# A minibinder at the surface of a Clp R domain

Our target is a Clp R domain-containing protein from Chloroflexota. The site is a helical surface and its neighbouring loops, with a hydrophobic patch bordered by charged residues. We start from a 78-residue minibinder. Nothing here rests on a binding experiment: every structure and outcome is computed.

Target sequence: MSSSFNELYSNILNAVFLDRARQQLEQGVDGLACADAYADQGKPDFTLAHLLLADAPEELKRDILARSYERRAELTDERAEAFDQQFHRPFPLVKLEAQKDRMSAQQVRQGKRIRRGAKSLTMN

Starting binder: MLSRKEVIKEIFDLYEEFYEENPNIKPINFYELMNWIDNGPEKKVVDKLIKKFEEKEKKYPKEAKEMIKKLKELKKRI

Structure prediction before any mutation:
């Protein structure tokens, strides 16, 4: 029996993101639509917070979460390229972070736990 | 005195050097660092980094102290 979405991913999220998602839901926000929008912005922590609270098919939740990591990897590669051009040297650590996000997306699409090195942000 | 562009480069140079020498120490979430840089100012970003390495000093005293020294030297040039 595979672990549920919440069993797999609830422990990687800083609780402040869940608190914010609950407040948004109380204000009448469509949580699943929010998760989808945050995924397009490459914001996995906000995406995951809404997915943990949503009543939606597991496969849809995995797809949305994986897309959030894929989008963040894309934006991070763009930043690495911009830095390379601006500073005339490669930034391998920035590229490594993008690759870590791609690995996280891959694990999510396979229904697996995200590897330890993926950490949620603290909200400002 | 360093410009914002030069400070950002120095921060990444120091961070990458630390990571290469100490791959088992994870001082800060990368996306948290990027958020700090995006929201500036540069002196505040360096202060936040110093604080993060101070939190690591209990477990990694030699490594954290070396990085804190380098960050303080960078701050003097801002």
């Amino acid at each position: 029996m595979s672990s549920s979405f919440n069993e797999l991913y609830s422990n990687i999220l800083n609780a402040v993101f869940l608190d914010r998602a609950r407040q948004q839901l109380e204000q009448g926000v469509d949580g699943l639509a929010c998760a989808d929008a945050y995924a397009d912005q490459g914001k996995p922590d906000f995406t995951l917070a809404h997915l943990l609270l949503a009543d939606a098919p597991e496969e849809l939740k995995r797809d949305i979460l994986a897309r959030s990591y894929e989008r963040r990897a894309e934006l991070t590669d763009e930043r690495a390229e911009a830095f390379d051009q601006q500073f005339h040297r490669p930034f391998p650590l920035v590229k490594l972070e993008a690759q870590k996000d791609r690995m996280s997306a891959q694990q999510v699409r396979q229904g697996k736990r995200i590897r330890r090195g993926a950490k949620s942000l603290t909200m400002n | 005195m360093l410009s914002r562009k030069e400070v950002i480069k120095e921060i990444f140079d120091l961070y990458e050097e630390f990571y290469e020498e100490n791959p088992n120490i994870k001082p800060i979430n990368f996306y948290e660092l990027m958020n700090w840089i995006d929201n500036g100012p540069e002196k505040k970003v360096v202060d936040k980094l110093i604080k993060k390495f101070e939190e690591k000093e209990k477990k990694y005293p030699k490594e954290a102290k070396e990085m804190i020294k380098k960050l303080k030297e960078l701050k003097k040039r801002i």

The binder's first helix lies along target F83, F87, F91 and L93, beside R89. Its second helix faces target R72, T76, R79, V94, E97 and D101, and reaches the loop around L121. Each mutant is made from, and compared with, the best design so far, our baseline.

## The second helix and the L121 loop

We begin with Y31->H and E32->Q, and the mutant ranks higher. The binder's tyrosine lies against target R72, T76, E97, D101 and L121, with hydrogen bonds to T76, D101 and the E97 backbone. Histidine makes do with packing on R72 and a hydrogen bond to D101, while glutamine touches L121 as glutamate does. Fewer contacts hardly explain a gain, and we cannot credit either edit alone. Both enter the baseline.

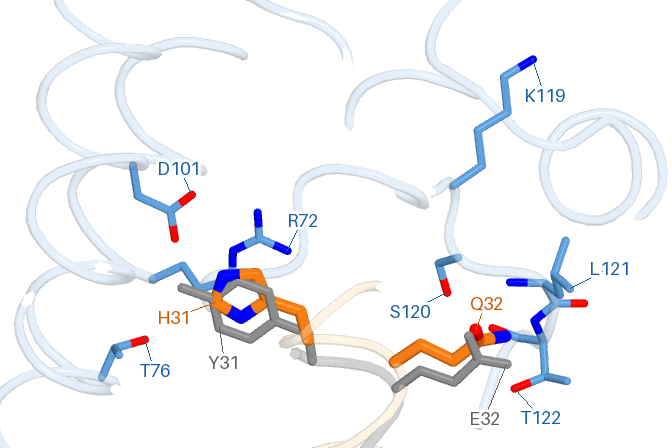
Y31->H and E32->Q near target R72, T76, D101 and L121, with old side chains gray, new ones orange and target residues blue. The close-ups each come from a single predicted structure, whose polar contacts are dashed; only those that persist from model to model count as bonds in the text.

Pair K9->W with Q32->H, and the mutant ranks far lower. In the baseline, the binder's K9 rests on target F87 and its Q32 on L121. The mutant cannot be placed reliably, so we have no new contacts to read and cannot say which edit is responsible.

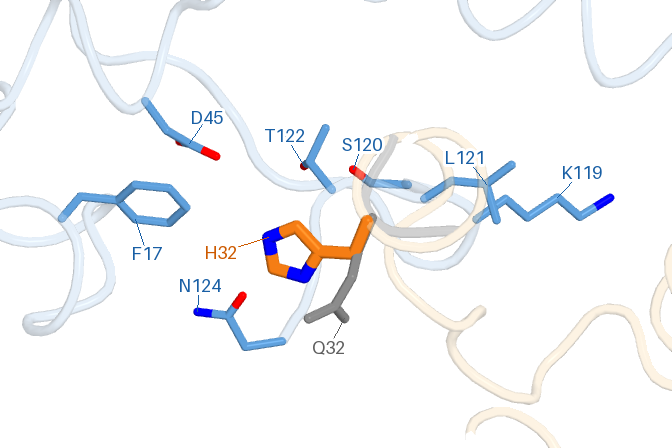
Q32->H with target K119, S120, L121, T122 and N124.

## The first helix, around R89 and the aromatic patch

With E16->R, we expect a weaker binder. The binder's glutamate forms a salt bridge with target R89 and touches L93. Arginine packs against R89 and F91, but sets one positive charge beside another, a likely cost. Binder K5 also loses its packing against target Q86 and F87.

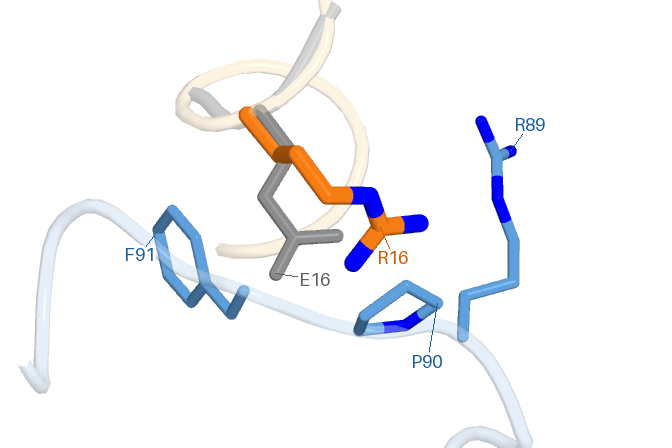
E16->R near target R89, P90 and F91, with the old binder laid onto the new pose.

E16->M also ranks lower. Methionine touches target F91, but the salt bridge and the L93 contact are gone. Since a neutral side chain loses too, repulsion is probably not the whole story: the negative charge itself seems valuable.

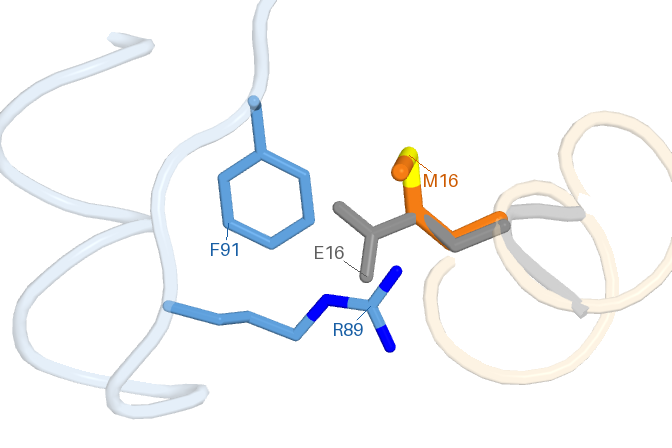
E16->M beside target R89 and F91, with the old binder overlaid on the new pose.

Next comes F12->L, which is expected to be a much stronger binder. The binder's phenylalanine contacts target F83, F91 and V94. Leucine keeps F83 and F91 and trades V94 for F87, while binder Y15 slips off target L93. A smaller, flexible hydrophobic side chain may nest among the target's rings better than another ring does. L12 joins the baseline.

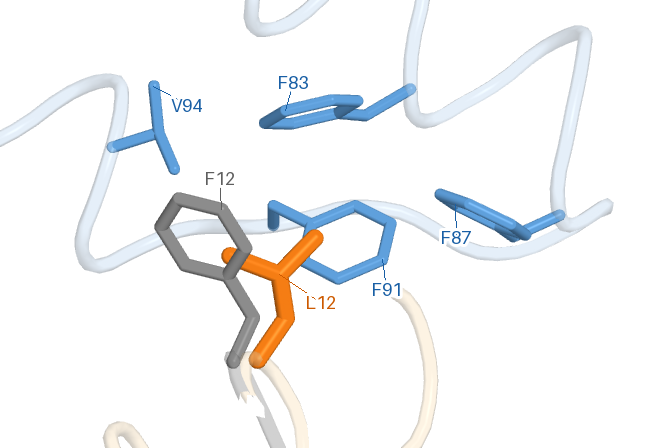
F12->L among target F83, F87, F91 and V94.

## The V94 and E97 surface and the flanking contacts

The F30->Y mutant ranks lower. Tyrosine keeps the binder phenylalanine's contacts with target V94 and E97 and adds T76. Its hydroxyl shows no hydrogen bond to the target, so it may be an unsatisfied polar group in a tight space.

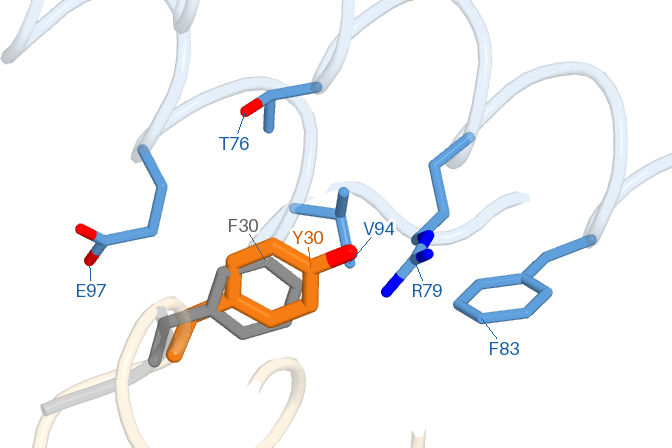
F30->Y with target T76, R79, F83, V94 and E97.

Together, K5->F and N29->Y give what we expect to be a weaker binder. Tyrosine keeps the asparagine's hydrogen bond to the target K119 backbone, adds one to R72, and lies along K119, S120 and L121. Phenylalanine keeps the lysine's contact with target Q86 but loses F87. Binder L12 also leaves F87, and binder H31 leaves T76, which it touches in this baseline. Those losses may outweigh the gains, though we cannot separate the edits.

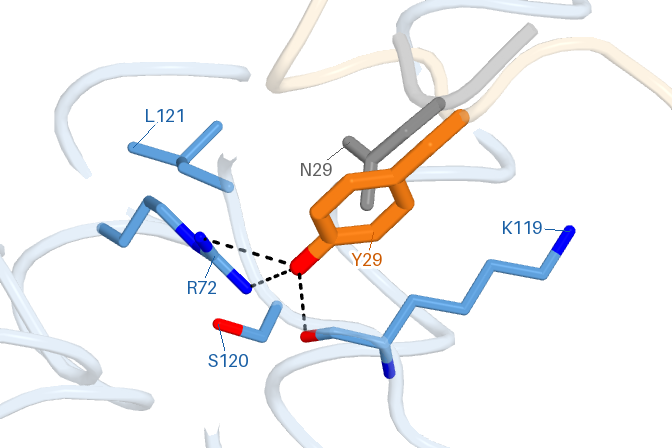
N29->Y beside target R72, K119, S120 and L121.

For D13->Y with F30->R, the ranking drops sharply. The pair removes the binder's D13 salt bridge to target R89 and puts a charge where F30 meets V94 and E97. Either could be costly, but the predicted arrangement is too uncertain to tell us.

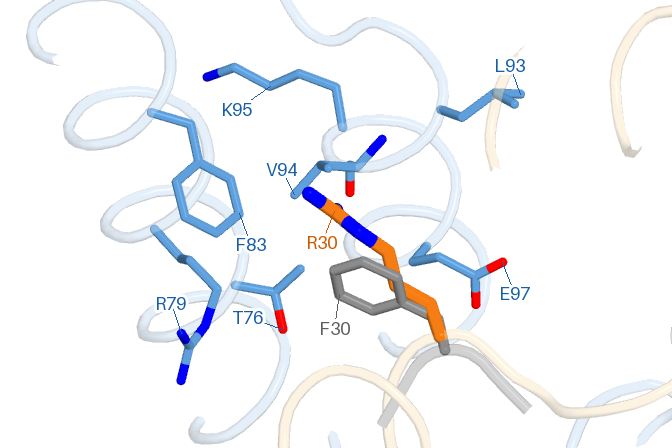
F30->R near target T76, R79, V94 and E97, with the mutant laid onto the baseline's pose.

## Along F87 and F91

K9->Y leaves the ranking about where it is. The binder's lysine touches target F87 and sits near the like charge of R89. Tyrosine removes that charge and contacts both F87 and F91, while binder H31 loses target T76. With no clear net gain, the baseline keeps K9.

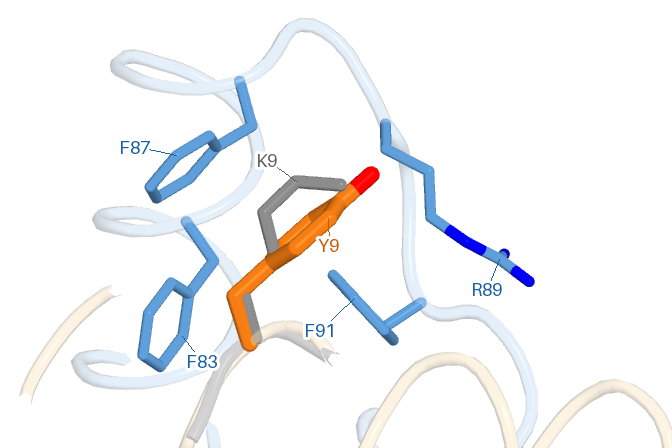
K9->Y near target F83, F87, R89 and F91, with the old binder laid onto the new pose.

Now take L12->I: it ranks lower. Isoleucine holds target F83 and F91 but misses F87, although binder K5 gains a hydrogen bond to the Q86 backbone. Isoleucine branches closer to the backbone than leucine, so shape probably matters. Phenylalanine misses F87 too, which suggests that reaching this ring is part of leucine's advantage.

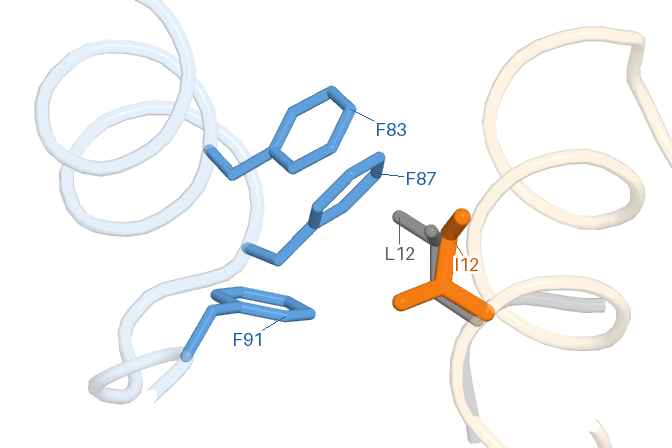
L12->I among target F83, F87 and F91.

## The two helices and their charged neighbours

Combining D13->W and F30->H, we expect a much weaker binder. Tryptophan leans on target R89 without the aspartate's salt bridge, and histidine meets V94 and E97 as phenylalanine does. Elsewhere, binder E16 loses its own bridge to R89, L12 loses target F87, and N29 loses its hydrogen bond to target K119. Leaving R89 unpaired is a plausible cause, but neither edit is tested alone.

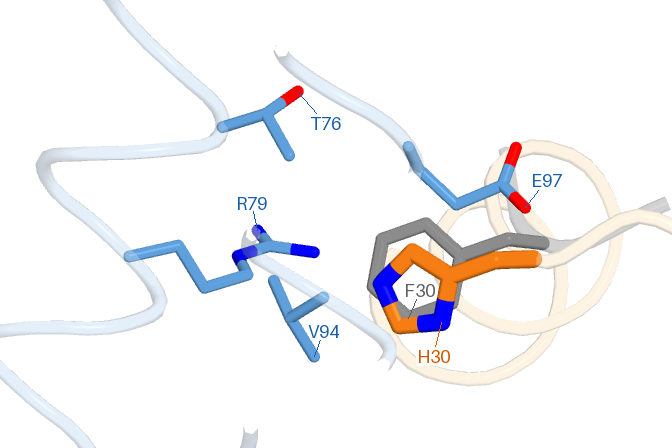
F30->H with target T76, R79, V94 and E97.

D38->E, a single added methylene, ranks lower. The salt bridge to target R79 survives. However, binder N29 loses the target K119 backbone, and binder Q32 loses L121 and a hydrogen bond to the T122 backbone, present in this baseline. Perhaps the longer side chain nudges the second helix away from that loop.

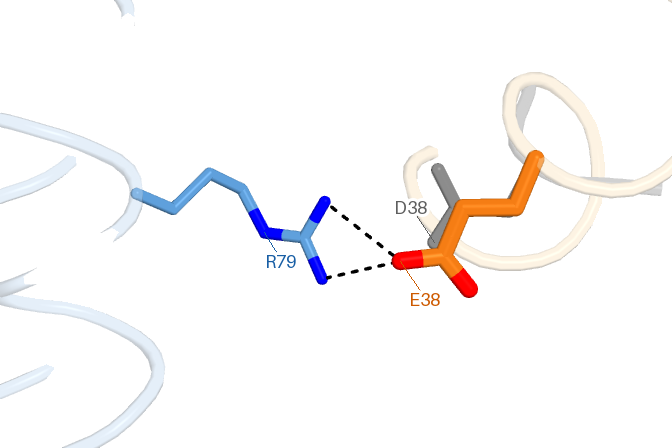
D38->E beside target R79.

When E16->R is joined by Q32->R, the mutant ranks far lower. We give up the binder's E16 bridge to target R89, along with the glutamine that packs on L121 and T122 and hydrogen-bonds to T122. No dependable pose emerges. E16->R alone ranks lower on an earlier baseline, so it probably contributes, but the share of Q32->R is unknown.

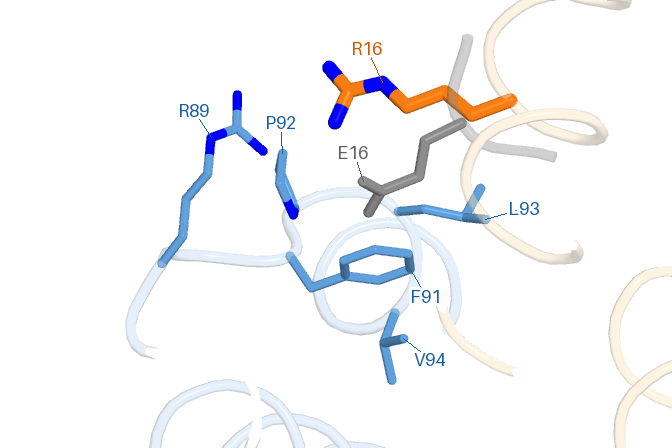
E16->R near target R89, F91, P92, L93 and V94.

F30->W is expected to be a weaker binder. Tryptophan retains target V94 and E97 and extends to T76 and R79. As with tyrosine, a larger ring touches more without helping, suggesting that phenylalanine already fills the useful space.

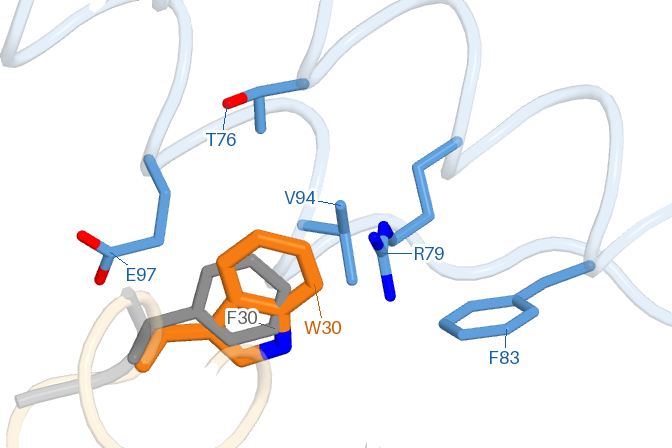
F30->W with target T76, R79, F83, V94 and E97.

## The R89 loop

E16->V ranks much lower. In this baseline, the binder's glutamate bridges to target R89 and packs against F91 and L93, whereas valine only grazes L93. The binder shifts, bringing its Y15 onto L93 and taking its Q32 off target L121 and T122. Like arginine and methionine, valine cannot supply the salt bridge, and its short side chain probably adds a packing cost.

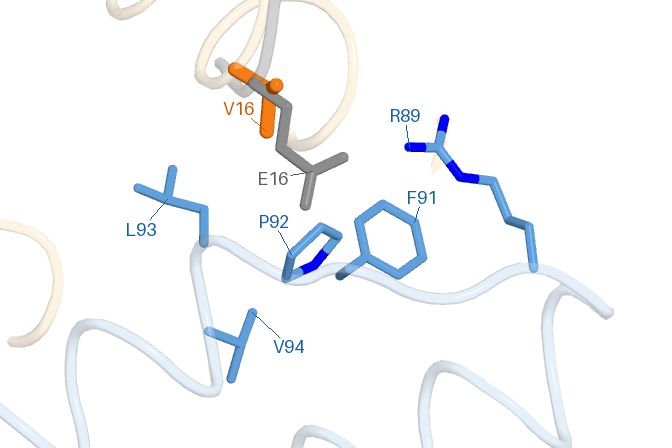
E16->V near target R89, F91, P92, L93 and V94.

With D13->E, we expect a stronger binder. Glutamate preserves the salt bridge to target R89 and also packs against F91. Binder K5 regains its hydrogen bond to the target Q86 backbone, Y15 returns to L93, and K9 no longer sits close to R89's charge. The extra length seems to let one side chain both pair and pack. We keep E13.

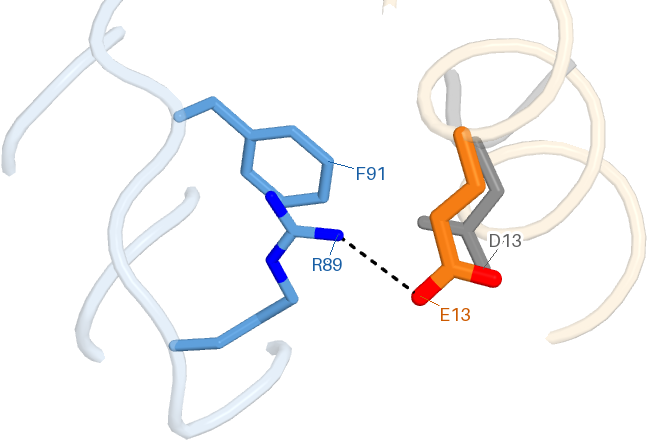
D13->E beside target R89 and F91.

## The whole interface

That mutant is our best overall, carrying F12->L, D13->E, Y31->H and Q32 in place of E32. It ranks far higher than the start, and its interface is predicted with confidence.

Final binder: MLSRKEVIKEILELYEEFYEENPNIKPINFHQLMNWIDNGPEKKVVDKLIKKFEEKEKKYPKEAKEMIKKLKELKKRI

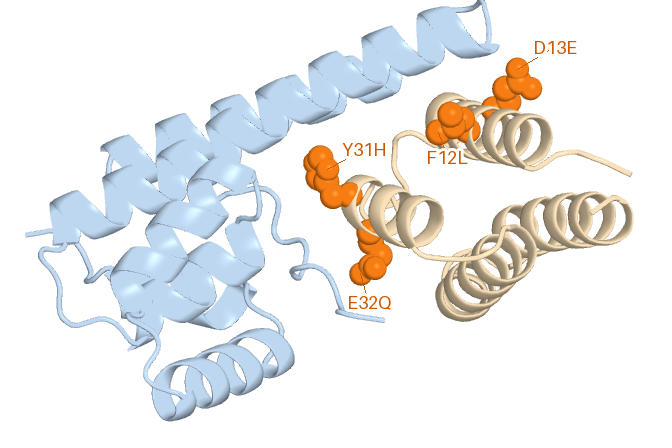
The final complex, with the target pale blue, the binder pale orange and side chains that differ from the start as orange spheres.

So what does this target want? On the binder's first helix, the predictions favor leucine at 12, nested among target F83, F87 and F91, over phenylalanine or isoleucine. They favor glutamates at 13 and 16, both paired with target R89. Binder K5, I8 and K9 help cover target F87, and position 9 also tolerates tyrosine.

On the second helix, they favor phenylalanine at 30 against target V94 and E97, and the short aspartate at 38 opposite target R79. Histidine at 31, bonded to target D101, and glutamine at 32, against target L121 and T122, are favored as a pair.

The predictions argue against removing the acids beside target R89, enlarging the ring at binder position 30 or lengthening the acid at 38. Added contacts alone are a poor guide here: the favored side chains seem to fit their own spot while leaving the rest of the interface seated.